# Antibody Fv substitutions against translation initiation factor IF-1 2

The target is translation initiation factor IF-1 2: MAKDDVIQMQGEVIENLPNATFRVKLENGHVVLGHISGKMRMHYIRILPGDKVTVELTPYDLSRARIVFRAK

The starting Fv, numbered sequentially along each chain: VH: QVQLQQSGPRLVRPSQTLSLTCAISGDSVTNEDYFWSWIRQSPSRGLEWLGRTAYPGPRADDYAVSVKSRITVNPDTSRNQFTLQLNSVTPEDTALYYCARQAGKRDGRAATFGYWGQGTLVTVSS VL: QSALTQPASVSGSPGQSITISCTGTSSGGVIFSVVSWYQQHPDKAPKVLLYEVSKRPSGVSSRFSGSKSGNTASLTISGLQAEDQADYHCSSLTRWLQTVFGGGTKLTVL

Backbone model:
């Protein structure tokens, strides 16, 4: 998998959903379905509405993103 | 079959608002798998994506940088259509305007425009 | 101005192969893995020929093929036919999720 295809954006969590998924509003205004990364799950990172996050998208599916970082 | 049928004026005076409508059959403007876009074409600029909207919820519209300050794209669920409003037009906005359904949310055909309206030639002049 | 550059025109004889390029700038942020190509005959809306660089929708002839290398995508039409005479447009996403089109290429057959 080439890293060149990954789109990185900032966003804000607006709603928690089942199975460690979240509704995330991106900096460009798009809303995506976010899932937490394996590393964040291994460290039991808790995500709440209002949290600022960094997400990764692929150009092949713009409705989903992987949450890779939670700010503070 | 999905069909997009456009309507709107062919002549708009400078400084006025250009308004176009795209009626959808064979799909719903509320279909979460797609974006609903406006694209224009002129001899000098070729094809130019203007913006899109998606339904539902708090999702903000996404607009091309070149027209961002002047454009609004809105869904109309009651009539199963979506609209373009482009404010403060000049003769440089003269173009053939298309509506199109834009894939790329979940079907693997990222950002592809599979269905287009018939086109509306809009002239901006005094 | 287009963020994607195509030649203004290309020509070929029936039976030949031609290639149309679609090149982005280094600063344009174009994601070339999702380039699409459209064919447009006079007075008609564009029609999808290829998506995701090289994938063909159902009903599109295998004479149309695509590739990419670096900041360039290419459409190749083999076995040119008269009905291939049309305008061809490339399109993709940028890293800012903007949709961009190339300037278009007029293909003349013969």

All structures and effects on binding described here are computational predictions, not measurements.

## 1. Light-chain Leu93Ile

Light-chain Leu93Ile, in CDR-L3, is computed to be unfavorable relative to the starting design. The leucine rests against Leu62 in a target loop, whereas the isoleucine mutant cannot be placed reliably on the target. Both side chains are equally large and hydrophobic, so branching next to the backbone may spoil the fit. The starting design remains the incumbent.

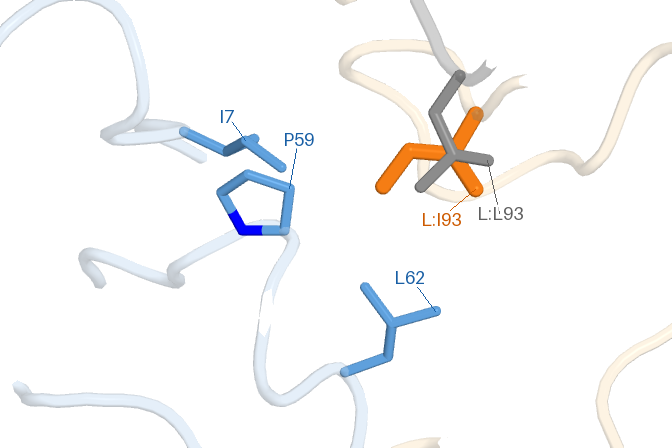
Light-chain Leu93Ile, with the old side chain in gray, the new one in orange and target Ile7, Pro59 and Leu62 in blue. These views use one predicted model apiece and draw its polar contacts as dashes; the text counts only contacts that most of the models share.

## 2. Light-chain Glu52Asp

In CDR-L2, light-chain Glu52Asp is expected to reduce affinity. Glutamate lies against the target's Tyr60, and with aspartate no dependable binding geometry emerges. The charge is conserved, which suggests that glutamate's extra methylene supplies useful reach or packing surface. Glu52 stays.

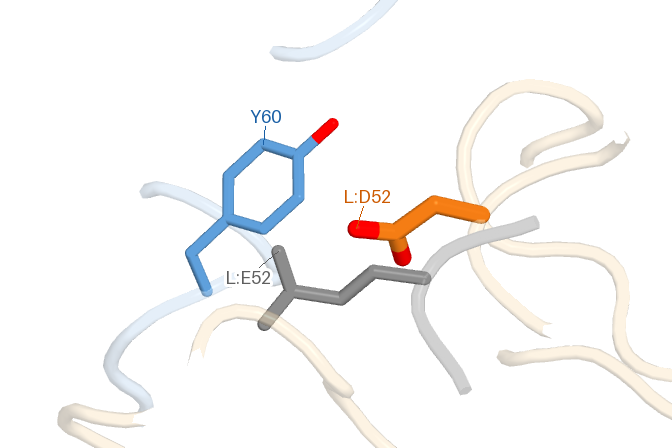
Light-chain Glu52Asp beside target Tyr60.

## 3. Heavy-chain Ala54Tyr

The CDR-H2 mutant, heavy-chain Ala54Tyr, is a far better predicted binder and becomes the incumbent. Alanine has no consistent contact with the target, while tyrosine reaches target Ser63, plausibly filling empty space. The binding orientation also changes: light-chain Trp96 meets target Met9, and light-chain Leu97 leaves target Ile7 and Met9 for Leu57. Part of the gain may come from this reseating.

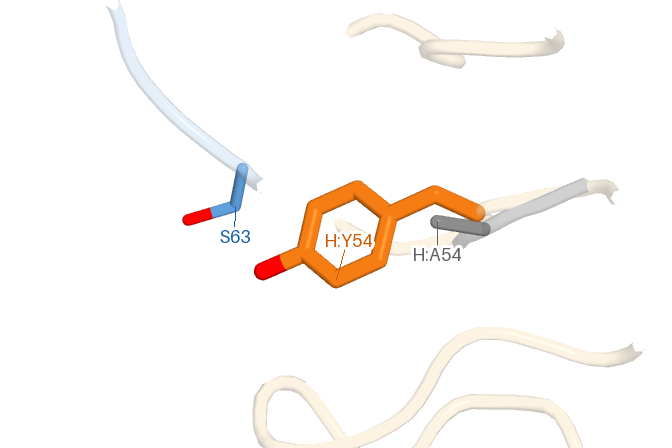
Heavy-chain Ala54Tyr near target Ser63, with the old binder superposed on the new pose.

## 4. Heavy-chain Tyr54Phe

At the same position, heavy-chain Tyr54Phe is computed to be strongly unfavorable. Tyrosine contacts target Ser63, but the phenylalanine mutant has no trustworthy placement. Only the hydroxyl is removed, so the ring's polar tip appears to matter, although the incumbent shows no hydrogen bond that would explain why. Tyr54 is retained.

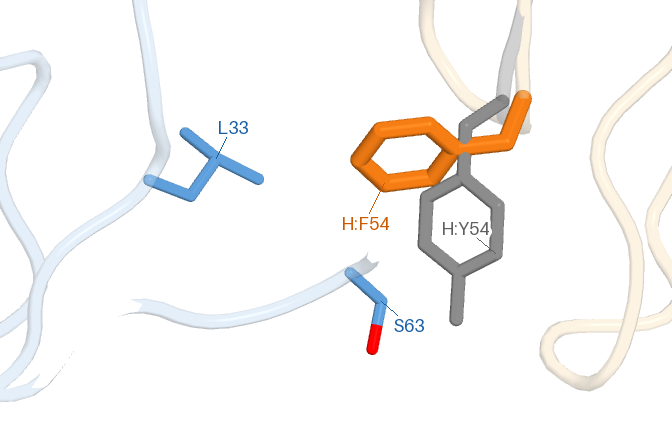
Heavy-chain Tyr54Phe near target Leu33 and Ser63, with the mutant superposed on the earlier pose.

## 5. Heavy-chain Asp61Leu

With heavy-chain Asp61Leu in CDR-H2, the Fv is expected to be a weaker binder. Neither residue holds a contact with the target, yet the pose moves. Light-chain Ser33 loses its hydrogen bond to target Tyr60 and light-chain Trp96 leaves target Met9, while light-chain Leu93 and Leu97 gain packing against target Leu62 and His30, respectively. The cost of swapping a charge for a hydrophobe is probably indirect, and the aspartate stays.

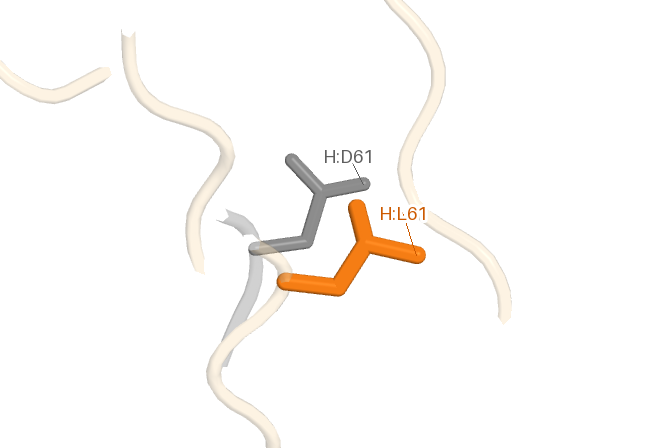
Heavy-chain Asp61Leu, with the old binder superposed on the new pose and no target residue near enough to draw.

## 6. Light-chain Leu97Tyr

Light-chain Leu97Tyr, in CDR-L3, is expected to reduce affinity sharply. Leucine sits among the target's Leu57, Pro59 and Leu62, a nonpolar patch suited to an aliphatic side chain. With tyrosine, the arrangement of the complex becomes uncertain, perhaps because a long, rigid ring with a polar end does not fit there. The incumbent stands.

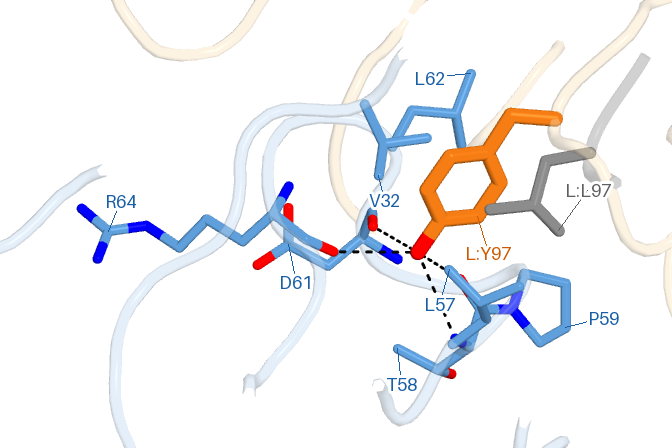
Light-chain Leu97Tyr among target residues including Val32, Leu57, Pro59 and Leu62.

## 7. Heavy-chain Gln102Leu/light-chain Trp96Met

Heavy-chain Gln102Leu/light-chain Trp96Met makes a far poorer predicted binder and is dropped. In CDR-H3, Gln102 grazes target Leu62, while leucine makes no lasting contact. In CDR-L3, Trp96 lies against target Met9 and Asn28, while methionine offers only a backbone hydrogen bond to Asn28.

As the Fv moves, heavy-chain Tyr54 and light-chain Leu97 turn to target His30, leaving Ser63 and Leu57, and light-chain Leu93 loses target Pro59. Removing the broad indole surface may be costly, but the two substitutions cannot be judged separately.

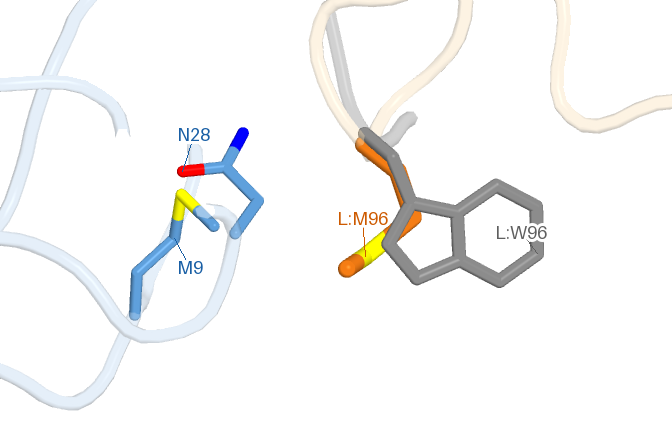
Light-chain Trp96Met near target Met9 and Asn28, with the old binder superposed on the new pose.

## 8. Heavy-chain Gly104His

Heavy-chain Gly104His, in CDR-H3, is expected to enhance affinity and is carried forward. Glycine forms a main-chain hydrogen bond with the backbone of target Leu62. Histidine keeps that bond and adds side-chain packing against the same leucine, a likely source of the gain.

Elsewhere, heavy-chain Tyr54 moves from target Ser63 to His30, and heavy-chain Pro56 engages target Arg23 and Val31. Light-chain Leu93 and Leu97 give up target Pro59 and Leu57, respectively.

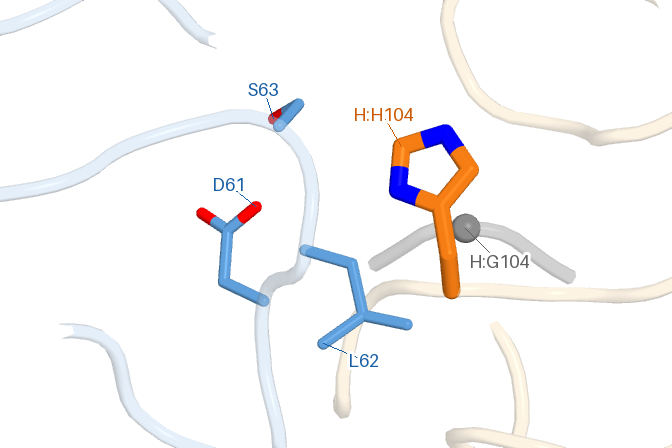
Heavy-chain Gly104His near target Asp61, Leu62 and Ser63, with the old binder superposed on the new pose.

## 9. Heavy-chain Arg52Lys

The CDR-H2 substitution heavy-chain Arg52Lys is computed to be unfavorable. Both side chains are positive and both only brush target His30, so the contacts do not explain the difference. Arginine remains.

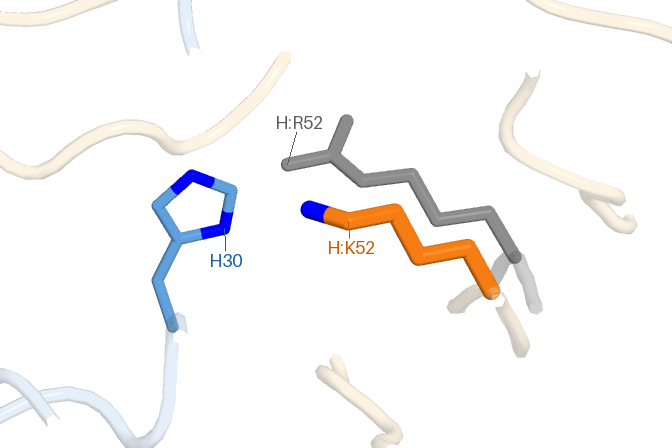
Heavy-chain Arg52Lys beside target His30.

## 10. Heavy-chain Arg106Trp

Carrying heavy-chain Arg106Trp in CDR-H3, the Fv is expected to be a much weaker binder. Arginine lies against target Tyr60 and also bonds to it backbone to backbone. Tryptophan preserves the bond but loses the packing, and heavy-chain Pro56 disengages from target Arg23 and Val31. A flexible side chain may follow the tyrosine's surface more easily than a rigid indole. Arg106 is kept.

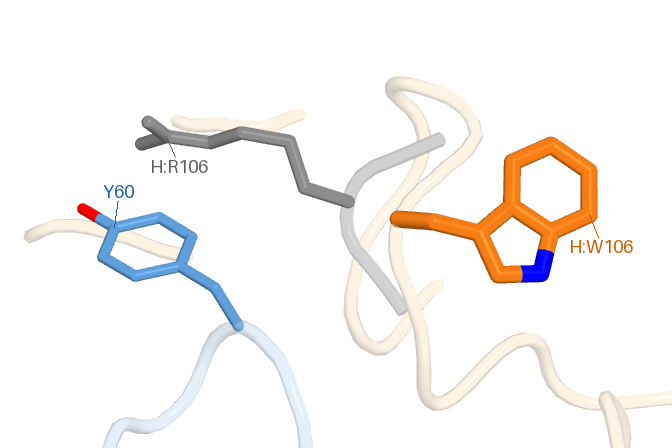
Heavy-chain Arg106Trp beside target Tyr60.

## 11. Heavy-chain Phe35Ile/His104Leu/light-chain Ile31Val

This mutant, heavy-chain Phe35Ile/His104Leu/light-chain Ile31Val, is a poorer predicted binder, leaving the incumbent in place. Phe35 in CDR-H1 spans target His30 and Leu62, and isoleucine holds neither. Leu104 in CDR-H3 keeps the bond and packing with target Leu62 and adds Ser63, while Val31 in CDR-L1 still meets target Ile7 and Pro59. The missing aromatic ring is the likeliest cause, though it is not tested alone.

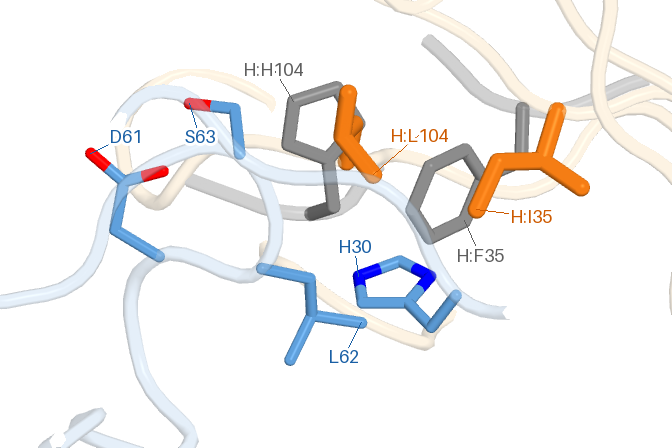
Heavy-chain Phe35Ile/His104Leu with target His30, Asp61, Leu62 and Ser63.

## 12. Heavy-chain Ala60Ile/Lys105Phe

Heavy-chain Ala60Ile/Lys105Phe is computed to be highly unfavorable. Ala60 in CDR-H2 sits against target Val31, and Lys105 in CDR-H3 skims target Tyr60, Asp61 and Ser63. The mutant's placement is too uncertain to assign contacts. Isoleucine could crowd the target strand, or phenylalanine could be ill suited to the polar neighbors in the target loop. Neither substitution is kept.

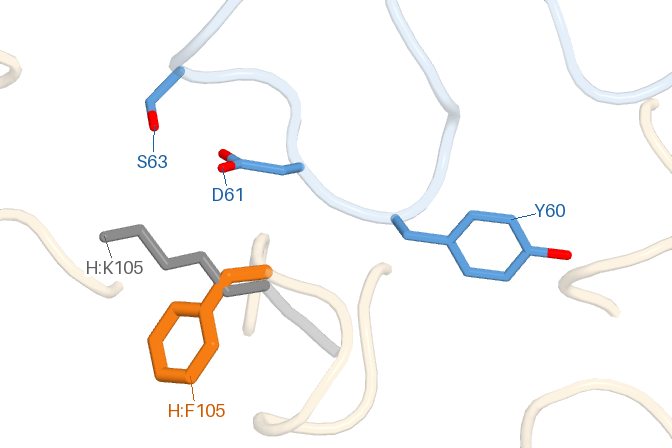
Heavy-chain Lys105Phe near target Tyr60, Asp61 and Ser63.

## 13. Heavy-chain Pro56Ala/Gly57Ala

Heavy-chain Pro56Ala/Gly57Ala, in CDR-H2, is computed to be favorable and gives the new incumbent. Pro56 makes a backbone hydrogen bond to target Arg23 and touches target Val31, and Ala56 does neither. Instead, Ala57 takes over the bond to Arg23, which glycine only grazed, and heavy-chain Pro58 gains target Ile14. Replacing proline and glycine changes the available backbone angles, so the pair may let the loop settle more comfortably.

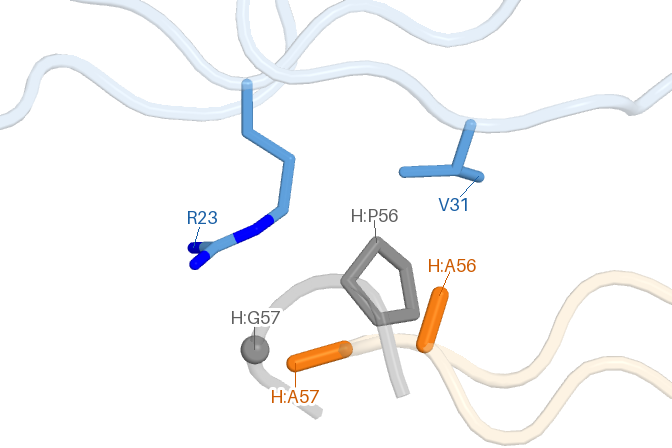
Heavy-chain Pro56Ala/Gly57Ala with target Arg23 and Val31.

## 14. Heavy-chain Ala56Leu/Pro58Lys/His104Lys

The heavy-chain Ala56Leu/Pro58Lys/His104Lys mutant is expected to be a stronger binder and replaces the incumbent. In CDR-H2, Leu56 engages where alanine did not, covering target Arg23, Val32 and Leu33 and bonding to Arg23 through its backbone. Lys58 trades proline's packing against target Ile14 and Val31 for a salt bridge with Glu15. In CDR-H3, Lys104 keeps the backbone bond to target Leu62, but its side chain rests on Ser63.

Heavy-chain Tyr54 now hydrogen-bonds to target His30 and the Val31 backbone, and heavy-chain Arg59 replaces Ala57 as a backbone partner of target Arg23. Heavy-chain Ala60 loses target His30, and light-chain Leu97 loses target Ile7. Better hydrophobic and charge matching along the target's strands plausibly outweighs these losses, but no single substitution can be credited.

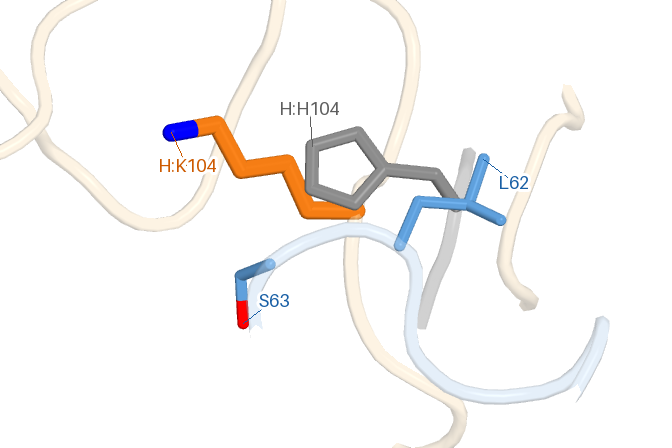
Heavy-chain His104Lys beside target Leu62 and Ser63.

## 15. Heavy-chain Arg59Gly

In CDR-H2, heavy-chain Arg59Gly is expected to reduce affinity greatly. Arginine's backbone bonds to target Arg23, whereas glycine merely brushes target Gly29. Heavy-chain Tyr54 also loses its bond to target His30, and heavy-chain Leu56 lifts off target Val32 and Leu33. Glycine probably loosens the loop that positions these groups. Arg59 stays.

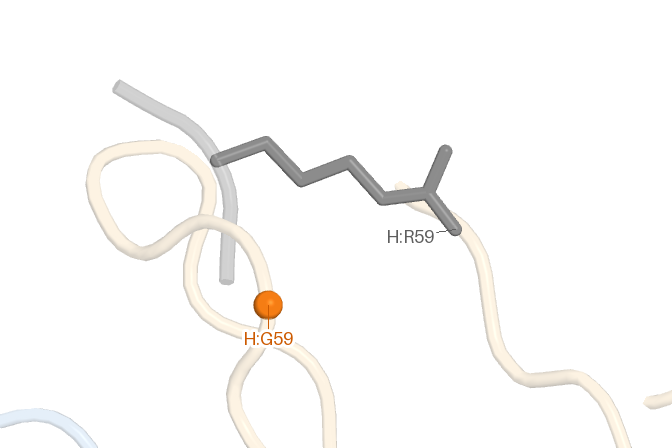
Heavy-chain Arg59Gly, with the old binder superposed on the new pose and no target residue near enough to draw.

## 16. Light-chain Ser33Arg/Arg95Met

Light-chain Ser33Arg/Arg95Met is computed to be roughly neutral, and the incumbent is retained. In CDR-L1, serine's hydrogen bonds to target Asp5 and Tyr60 give way to arginine packing against Tyr60. In CDR-L3, position 95 has only glancing contact around target Ile7 and Met9 with either residue. The new packing may offset the lost bonds, or the two substitutions may cancel.

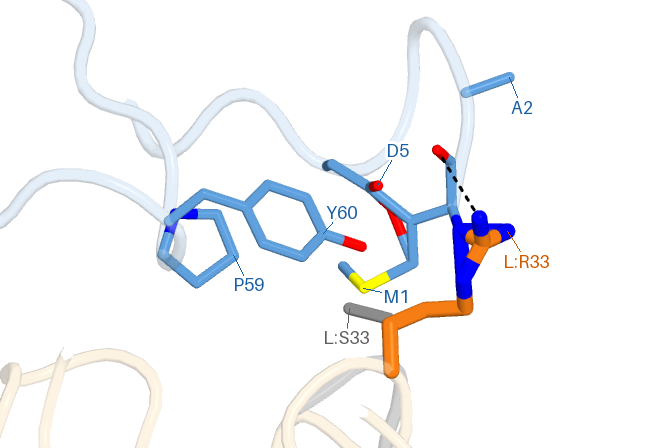
Light-chain Ser33Arg with target residues including Asp5, Pro59 and Tyr60.

## The final design

The best design overall is mutant 14: VH: QVQLQQSGPRLVRPSQTLSLTCAISGDSVTNEDYFWSWIRQSPSRGLEWLGRTYYLAKRADDYAVSVKSRITVNPDTSRNQFTLQLNSVTPEDTALYYCARQAKKRDGRAATFGYWGQGTLVTVSS VL: QSALTQPASVSGSPGQSITISCTGTSSGGVIFSVVSWYQQHPDKAPKVLLYEVSKRPSGVSSRFSGSKSGNTASLTISGLQAEDQADYHCSSLTRWLQTVFGGGTKLTVL

It is a far better predicted binder than the start, and its interface is modelled with confidence. It carries heavy-chain Ala54Tyr/Pro56Leu/Gly57Ala/Pro58Lys/Gly104Lys and an unchanged light chain.

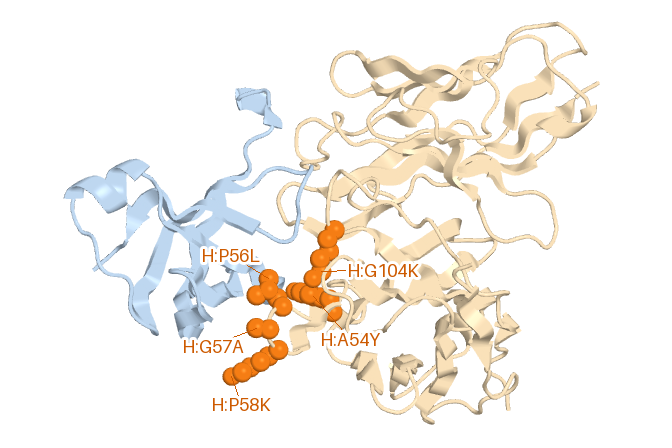
The final complex, with the target in pale blue, the binder in pale orange and side chains that differ from the start as orange spheres.

## What this target wants from a binder

Along the target's strands, the predictions favor a well-ordered CDR-H2 that mixes packing with polar contacts. The clearest preference is tyrosine at heavy-chain 54, which ends up bonded to target His30 and Val31 and for which phenylalanine is no substitute. Heavy-chain Leu56 over target Val32 and Leu33, and heavy-chain Lys58 opposite target Glu15, are supported only as part of a combination.

At the target loop from Pro59 to Ser63, the favored designs make backbone hydrogen bonds from heavy-chain 104 and 106 and add side-chain packing, with histidine or lysine at 104 and arginine at 106. They also keep the aromatic heavy-chain Phe35, the longer acid at light-chain 52 and leucine at light-chain 93. Nearby, light-chain Trp96 and Leu97 cover target Met9.

The predictions argue against glycine at heavy-chain 59 and bulky aromatics at heavy-chain 106 or light-chain 97. They also penalize seemingly conservative swaps at light-chain 52 and 93 and heavy-chain 52, as well as leucine at heavy-chain 61, so neither chemical similarity nor a lack of direct contact makes a substitution safe.